# Minibinder variants against a DUF2867 domain-containing protein

Target sequence: MLMSARLIAAQADLNFLHSDSVRLTDPMTALQAYCAMTSDVPGWLARAFRIRDFISRRFNVADIHGFTRGDPMHVPAVGERLDFFTVETISDQQLVLTSRDTHLAVMVCMDVYGQSLSVTTSVLCLNTFGRLYMLPVGMVHGLIVRKMLEKL

Starting binder: SEKEYRLFLIIKKRFDKESKEVLAIPDITAKQAKKYLKDFENFAIDFLKENGVNIDELKEQIKLTFGLARVIFEDYFEEDEAKRKKKEKNQ

Structure prediction before any mutation:
């Protein structure tokens, strides 16, 4: 059974699109999966976020600051912040998050269907810097997501 | 500009193809991935220069973002290699 992931724009207009999935051993909601994936970020990934933030400040891209949650049991409402994202959709089966700045518009769509969790990332690059930034970052994105999915 | 965008599309098409081929290499090492990224970084800078783009600021952007990717690859592969060695020792 196919479920269409939500994308930041029509697929033909995207500058970057990546999807990966994993089989869940225990039932969980999309939010629970997100929290599990982003907990206890390994030191090398935290270092990568710090380097990315340095580059972002140099070129006026929105800072990420990593994953910093207050109450992990809190279910955010649409429009609230979840880490550095804005929540666009939240249900047991789907969590849609966006992050926007002058260079990039990013959407992360997490879908839970049966025992399958899928993570789909779509990006529009809004200027030359965004386009150049996404080349090498896009290459490593899949590795980072796969590593995070392994926590489930 | 339109010229810069068209040149970028050429760079992107080549990168998209080559980076997939690199990631598909069996038992790829951090050294190999970092070498590819450095080589492509140099190609992109030279290509833009040869086509008349003033790359002073773009050069810095290219170097920093490709540098970040090289750091990520080094850290990722070092962690993965350590896990394999630990598993082999325990067996």
């Amino acid at each position: 059974m196919l479920m269409s992931a939500r994308l930041i724009a029509a697929q033909a207009d995207l500058n970057f699109l990546h999807s990966d999935s994993v089989r869940l051993t225990d039932p969980m909601t999309a939010l629970q999966a997100y929290c599990a994936m982003t907990s206890d970020v390994p030191g090398w990934l935290a270092r990568a976020f710090r380097i990315r933030d340095f580059i972002s400040r140099r070129f006026n891209v929105a800072d990420i600051h990593g994953f910093t949650r207050g109450d992990p049991m809190h279910v955010p409402a649409v429009g609230e912040r979840l880490d550095f994202f804005t929540v666009e959709t939240i249900s047991d089966q789907q969590l849609v998050l966006t992050s926007r700045d002058t260079h990039l518009a990013v959407m992360v769509c997490m879908d839970v269907y049966g025992q399958s969790l899928s993570v789909t990332t779509s990006v529009l690059c809004l200027n030359t810097f965004g386009r150049l930034y996404m080349l090498p970052v896009g290459m490593v994105h899949g590795l980072i997501v796969r590593k995070m999915l392994e926590k489930l | 500009s339109e010229k810069e965008y068209r040149l970028f599309l050429i760079i992107k098409k080549r990168f998209d193809k080559e980076s997939k081929e690199v990631l598909a290499i069996p038992d790829i090492t951090a050294k190999q991935a970092k070498k590819y990224l450095k080589d492509f970084e140099n190609f992109a800078i030279d290509f833009l220069k040869e086509n008349g783009v003033n790359i002073d600021e773009l050069k810095e952007q290219i170097k920093l973002t490709f540098g970040l990717a090289r750091v990520i690859f080094e850290d990722y592969f070092e962690e993965d290699e350590a896990k394999r060695k630990k598993k082999e020792k325990n067996q």

All structures and outcomes here are computed, not measured, and real binding may differ.

## The surface around target Pro136

The first mutant combines p.Phe15Val, p.Ile62Leu and p.Tyr76Gln. In the starting binder, Phe15 rests on target Leu135, Pro136 and Met139, Ile62 on target Leu132, and Tyr76 on target Leu143 and Lys147. The mutant ranks far lower, so the start remains the incumbent. No reliable complex emerges; losing two aromatic rings may be responsible, but the mutations cannot be judged separately.

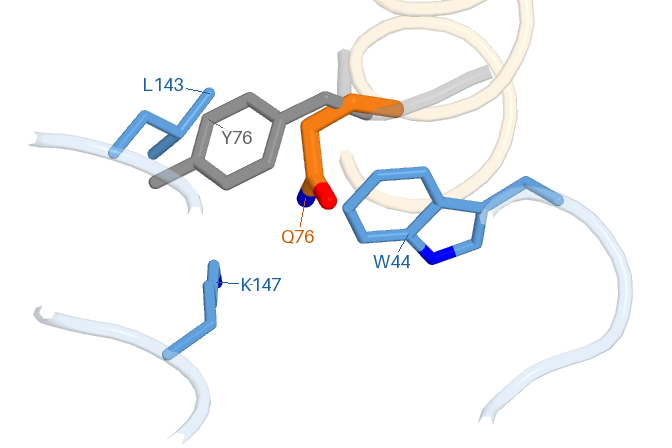
Binder p.Tyr76Gln, with the old side chain gray, the new one orange, and target Trp44, Leu143 and Lys147 blue. Dashes in these pictures mark polar contacts in a single prediction; only those that persist from model to model count as bonds in the text.

Next, p.Leu58Ile and p.Phe66Trp replace residues touching target Leu132 and Pro136, respectively. The modelled interface deteriorates. The tryptophan adds target Leu135, while the isoleucine only grazes Leu132. Either looser packing or the larger ring could be the cost.

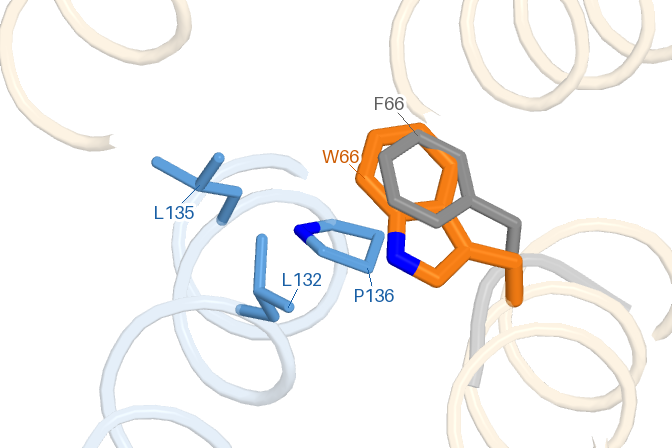
Binder p.Phe66Trp with target Leu132, Leu135 and Pro136.

The mutation p.Ala69Gln lengthens a side chain lying against target Pro136. It is predicted to be severely damaging. Glutamine also reaches target Val137 and Val140, but probably forces a polar amide into a tight, nonpolar space.

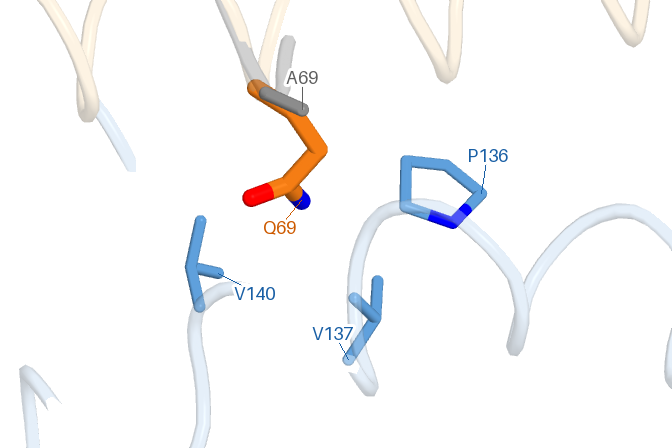
Binder p.Ala69Gln with target Pro136, Val137 and Val140.

## Hydrophobic contacts across the target helices

In p.Leu37Phe, p.Leu64Val and p.Val71Glu, the first original residue meets target Met139, the second Ile55 and Phe59, and the third Ile51. This is a poorer predicted binder. The phenylalanine keeps Met139, but the valine loses Phe59 and the glutamate finds no stable partner. Binder Leu68 also loses target Arg52 and Ile55, suggesting that this flank is less well covered.

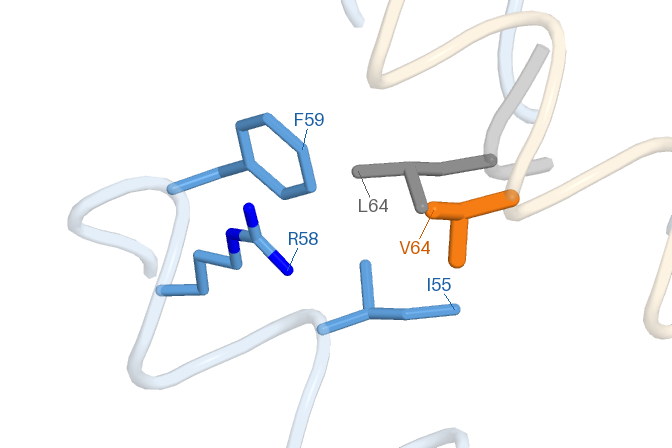
Binder p.Leu64Val with target Ile55, Arg58 and Phe59.

Another mutant carries p.Leu23Val, p.Ile72Val and p.Tyr76Ile. Binder Leu23 touches target Met139, Ile72 spans target Ala48, Val140 and Ile144, and Tyr76 meets target Leu143 and Lys147. It ranks much lower. Contact with Met139 survives, but position 72 loses Ala48 and position 76 trades Lys147 for target Trp44. The smaller side chains may underfill the site, outweighing a new salt bridge from binder Asp80 to Lys147.

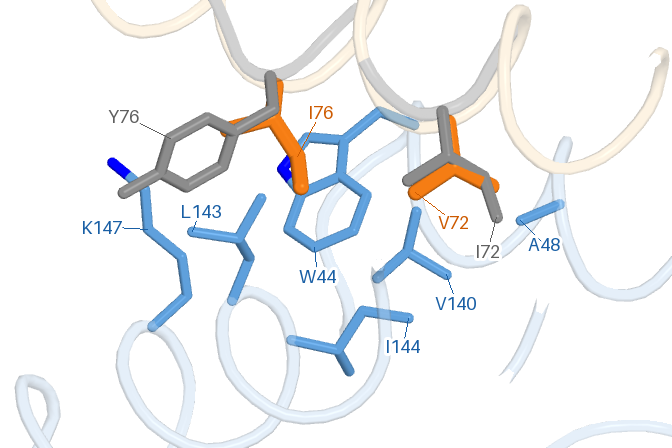
Binder p.Ile72Val and p.Tyr76Ile with target Trp44, Ala48, Val140, Leu143, Ile144 and Lys147.

The mutations p.Ile11Leu, p.Val22Trp and p.Leu37Met alter one residue skimming target Leu135 and two on target Met139. They are predicted to be tolerated, without gain, and are not kept. The leucine makes no lasting contact, the tryptophan holds Met139, and the methionine brushes Met139 and target Pro136. These positions seem permissive of nonpolar exchanges.

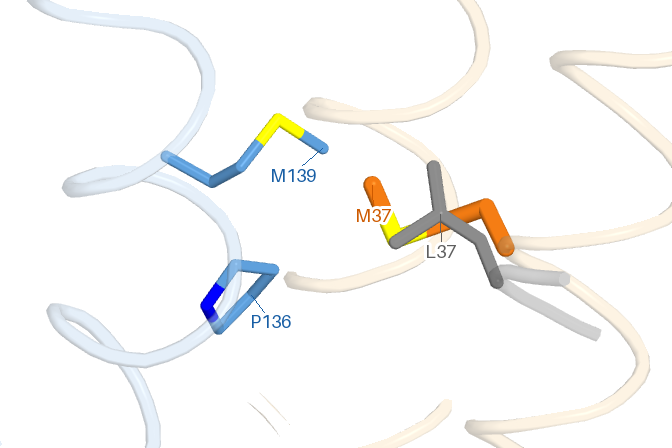
Binder p.Leu37Met with target Pro136 and Met139.

On its own, p.Phe15Gln removes the ring covering target Leu135, Pro136 and Met139. The result is a far poorer predicted binder, with no dependable placement on the target. A flexible amide apparently cannot replace the flat packing surface of a ring.

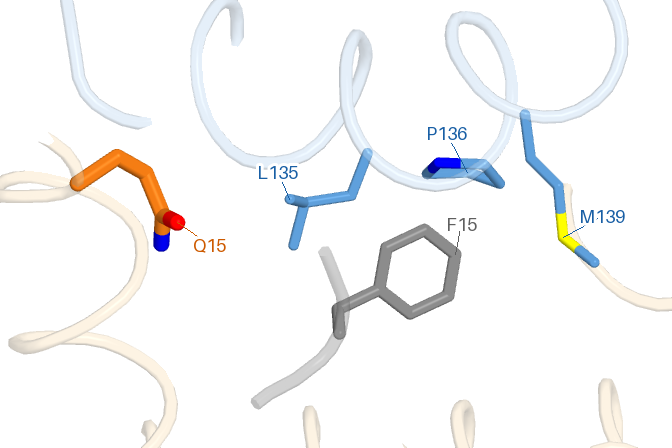
Binder p.Phe15Gln, overlaid on the incumbent's pose, with target Leu135, Pro136 and Met139.

The pair p.Phe66Ile and p.Leu68Glu replaces a ring on target Pro136 and a leucine among target Ala48, Ile51, Arg52 and Ile55. It is predicted to be highly damaging, and the binding geometry becomes uncertain. Burying a carboxylate in mostly nonpolar surroundings is a plausible cause, as is the missing ring.

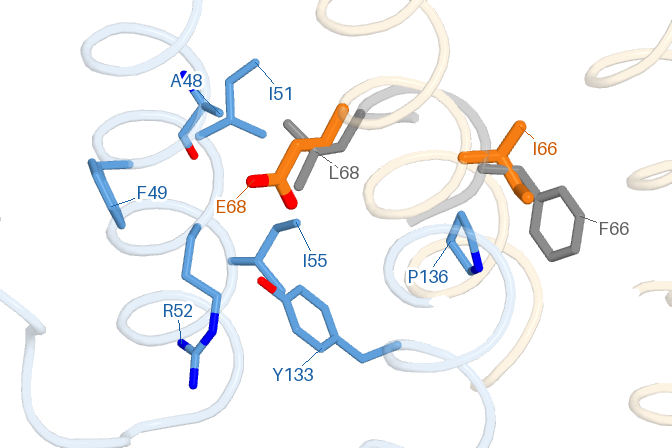
Binder p.Leu68Glu and p.Phe66Ile with target Ala48, Ile51, Arg52, Ile55 and Pro136.

Next come p.Gln61Ile, p.Phe66Val and p.Asp75Lys. Binder Gln61 touches target Phe59 and Phe129, Phe66 touches target Pro136, and Asp75 lies on target Trp44 while forming a salt bridge with Arg47. This mutant ranks far lower and cannot be placed reliably. Lysine might be repelled by the target's arginine, though the other mutations could matter as much.

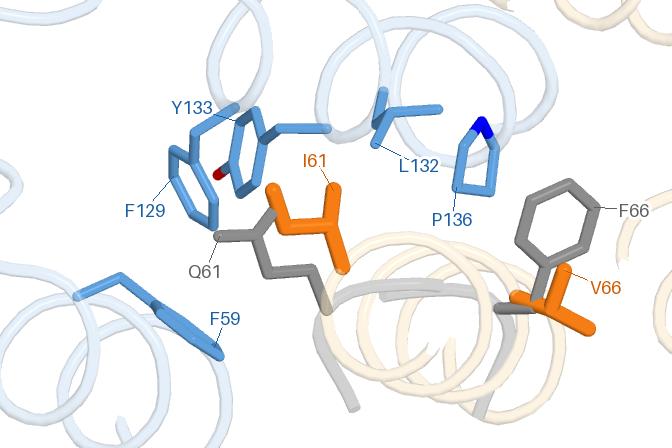
Binder p.Gln61Ile and p.Phe66Val, overlaid on the incumbent's pose, with target Phe59, Phe129 and Pro136.

## The flanks at target Trp44 and Phe59

With p.Asp75Gly, the side chain contacting target Trp44 and Arg47 disappears. The modelled interface improves, and this mutant becomes the incumbent. Glycine gives up the salt bridge and scarcely reaches Trp44, while binder Leu64 gains target Phe54. Less bulk may let the binder's third helix settle more comfortably.

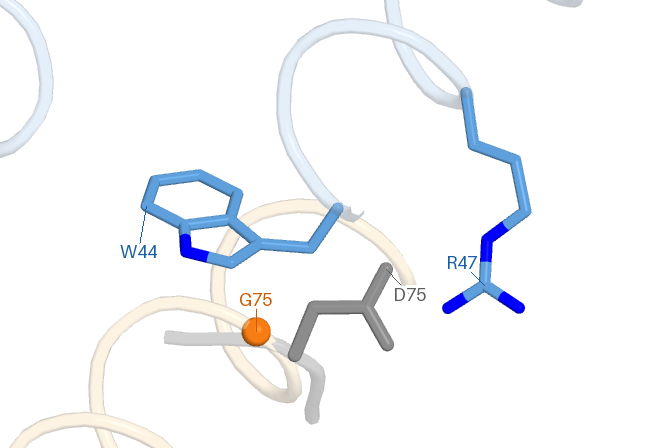
Binder p.Asp75Gly with target Trp44 and Arg47.

On that background, p.Glu57Met changes a residue leaning on target Phe59. The ranking is essentially unchanged, and the glutamate stays. Methionine makes the same contact, so charge seems unimportant here; binder Glu79 also picks up target Trp44, to no evident benefit.

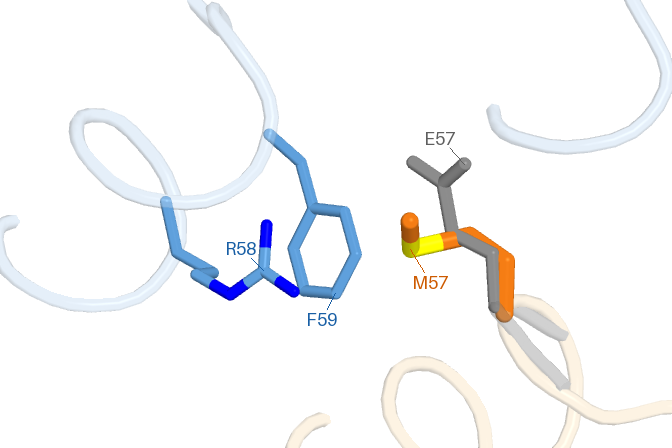
Binder p.Glu57Met with target Arg58 and Phe59.

## The ridge from target Leu132 to Leu143

The mutations p.Phe15His and p.Leu48Tyr replace the ring on target Leu135, Pro136 and Met139 and a leucine with no consistent target contact. The pair is predicted to be advantageous, and both are carried forward. Histidine loses Pro136 but keeps the other partners and hydrogen bonds to the Leu135 backbone, while tyrosine just reaches target Leu132. Unlike glutamine, histidine offers a ring as well as a polar group, which may explain its fit, although neither mutation is tested alone.

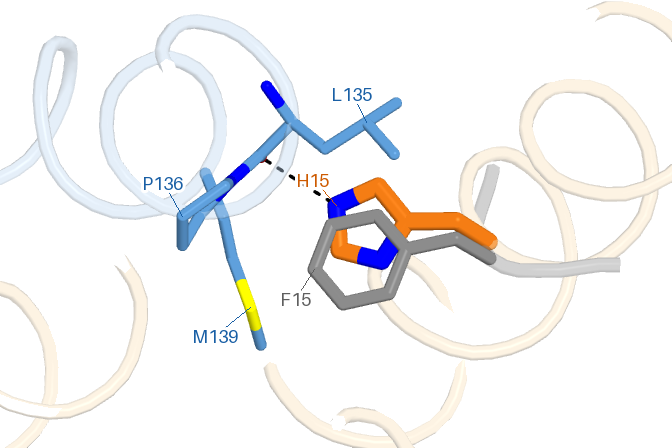
Binder p.Phe15His with target Leu135, Pro136 and Met139.

The next mutant joins p.Lys59Glu, p.Leu64Met and p.Phe73Ala. Binder Lys59 has no regular partner, Leu64 meets target Phe54, Ile55 and Phe59, and Phe73 covers target Met139, Val140 and Leu143. It ranks higher, and all three mutations enter the incumbent. The glutamate stays off the target, the methionine keeps the leucine's partners, and the alanine only brushes Val140.

Elsewhere, binder Val22 loses Met139, but binder Ala69 gains Val140, and binder Gln61 gains target Leu132 and a hydrogen bond to the backbone of target Phe129. Removing the ring may allow a closer approach, though the credit belongs to the set.

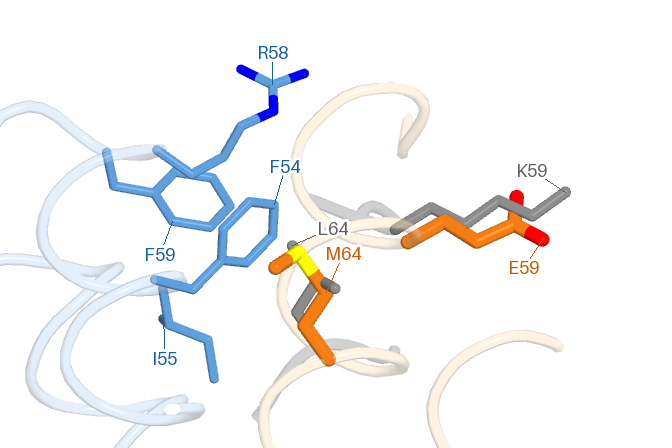
Binder p.Leu64Met and p.Lys59Glu with target Phe54, Ile55, Arg58 and Phe59.

In p.Ala69Tyr, a ring replaces the methyl group now touching target Pro136 and Val140. The modelled interface deteriorates sharply. Tyrosine adds target Val137, but binder Gln61 loses its recent gains and binder His15 loses target Met139. As with glutamine here, the extra volume probably wedges the partners out of alignment.

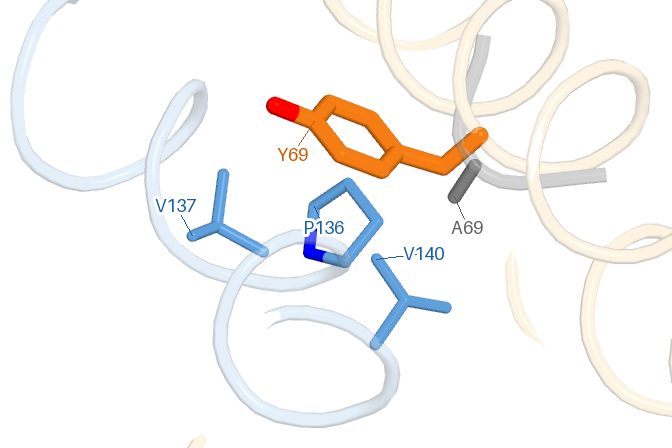
Binder p.Ala69Tyr with target Pro136, Val137 and Val140.

## Either side of the ridge

The mutation p.Val71Met extends a residue that sits on target Ile51. It is predicted to be tolerated, leaving the incumbent in place. Methionine also reaches target Arg47 and Ala48, and the contacts do not explain why this brings no gain.

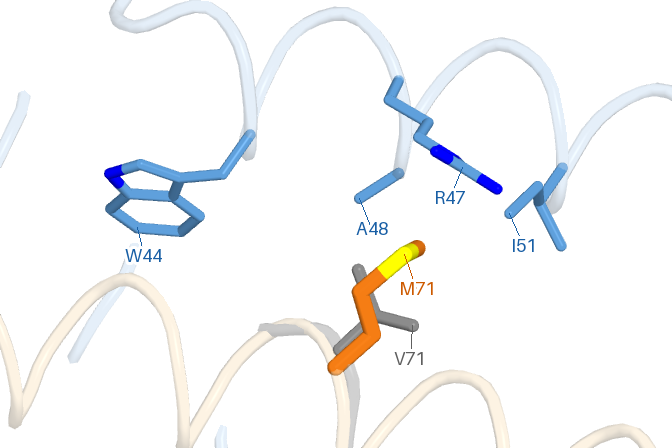
Binder p.Val71Met with target Trp44, Arg47, Ala48 and Ile51.

Together, p.Tyr36Phe, p.Leu37Ile and p.Gln61Phe alter two residues on target Met139 and the glutamine touching target Phe59, Phe129 and Leu132. The mutant ranks about level and is not adopted. Positions 36 and 37 keep Met139, and binder Phe61 lies among target Ile55, Phe59, Phe129 and Tyr133. Binder positions 15 and 61 both lose their hydrogen bonds to the target backbone, perhaps cancelling the added packing.

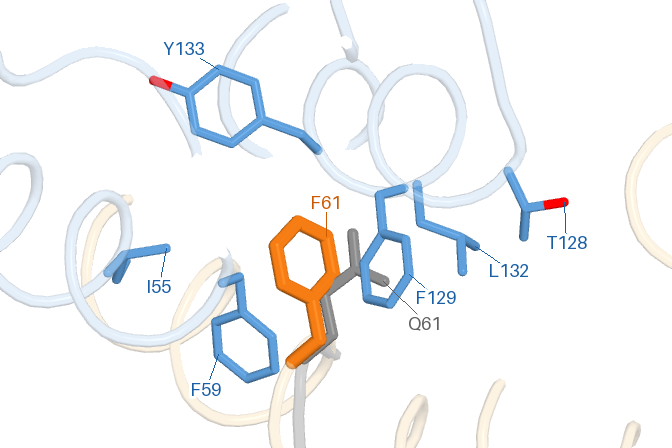
Binder p.Gln61Phe with target Ile55, Phe59, Phe129 and Tyr133.

With p.Leu23Arg and p.Tyr48Ile, the residues changed rest on target Met139 and Leu132, respectively. This is a much poorer predicted binder. Arginine swaps packing for a hydrogen bond to the Met139 backbone, and isoleucine loses touch with the target. Reduced hydrophobic cover at either site could be responsible.

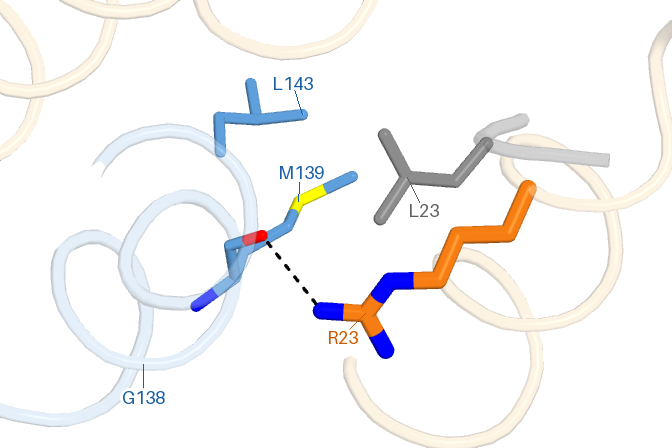
Binder p.Leu23Arg with target Gly138, Met139 and Leu143.

The mutation p.Gly75Tyr adds a ring where glycine lightly touches target Trp44. It is predicted to be strongly damaging. The new tyrosine settles on Trp44, but binder Tyr76 loses that contact, and binder Gln61 loses target Leu132 and its hydrogen bond to target Phe129. Bulk here seems to shift the whole helix.

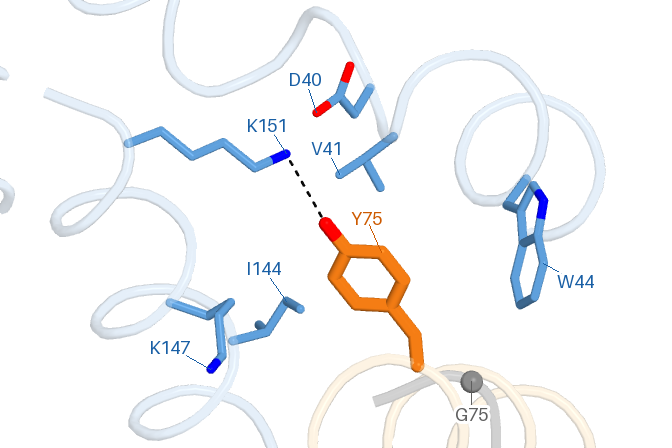
Binder p.Gly75Tyr with target Trp44, Ile144 and Lys147.

## The whole interface

The best design carries p.Phe15His, p.Leu48Tyr, p.Lys59Glu, p.Leu64Met, p.Phe73Ala and p.Asp75Gly. It ranks far higher than the start, and its interface is modelled with confidence.

Final binder: SEKEYRLFLIIKKRHDKESKEVLAIPDITAKQAKKYLKDFENFAIDFYKENGVNIDELEEQIKMTFGLARVIAEGYFEEDEAKRKKKEKNQ

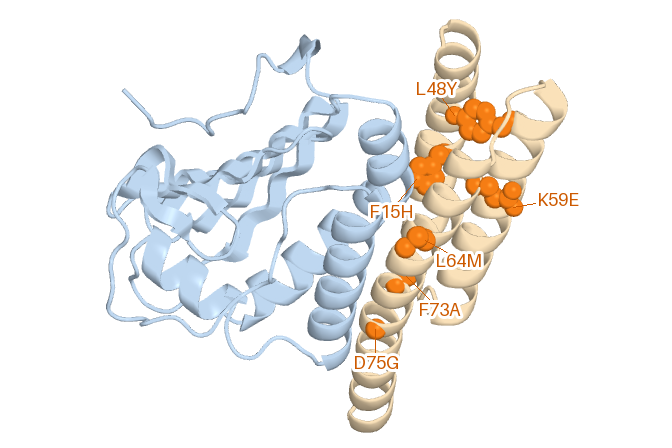
The final complex, with the target pale blue, the binder pale orange and side chains that differ from the start as orange spheres.

The predictions favor a largely hydrophobic face led by the binder's third helix. Binder Met64, Leu68 and Val71 cover the target's Ala48 to Phe59 stretch, Phe66 meets target Pro136, Ile72 bridges target Ala48, Val140 and Ile144, and Tyr76 lies against target Trp44, Leu143 and Lys147. On the other helices, they favor a ring at position 15, leucine at 23 against target Met139, and tyrosine at 48 against target Leu132. Binder His15 and Gln61 add hydrogen bonds to the target backbone, though extra packing may substitute for these.

The clearest predicted preferences, each isolated by single mutations, are alanine at 69, glycine at 75 and a ring over an open-chain amide at 15. Evidence from combined mutations also supports alanine at 73 and argues against charge at 23, 68 or 71 and against shrinking 66, 72 or 76. Above all, the predictions favor keeping bulk out of positions 69 and 75, even when a larger residue would touch more of the target.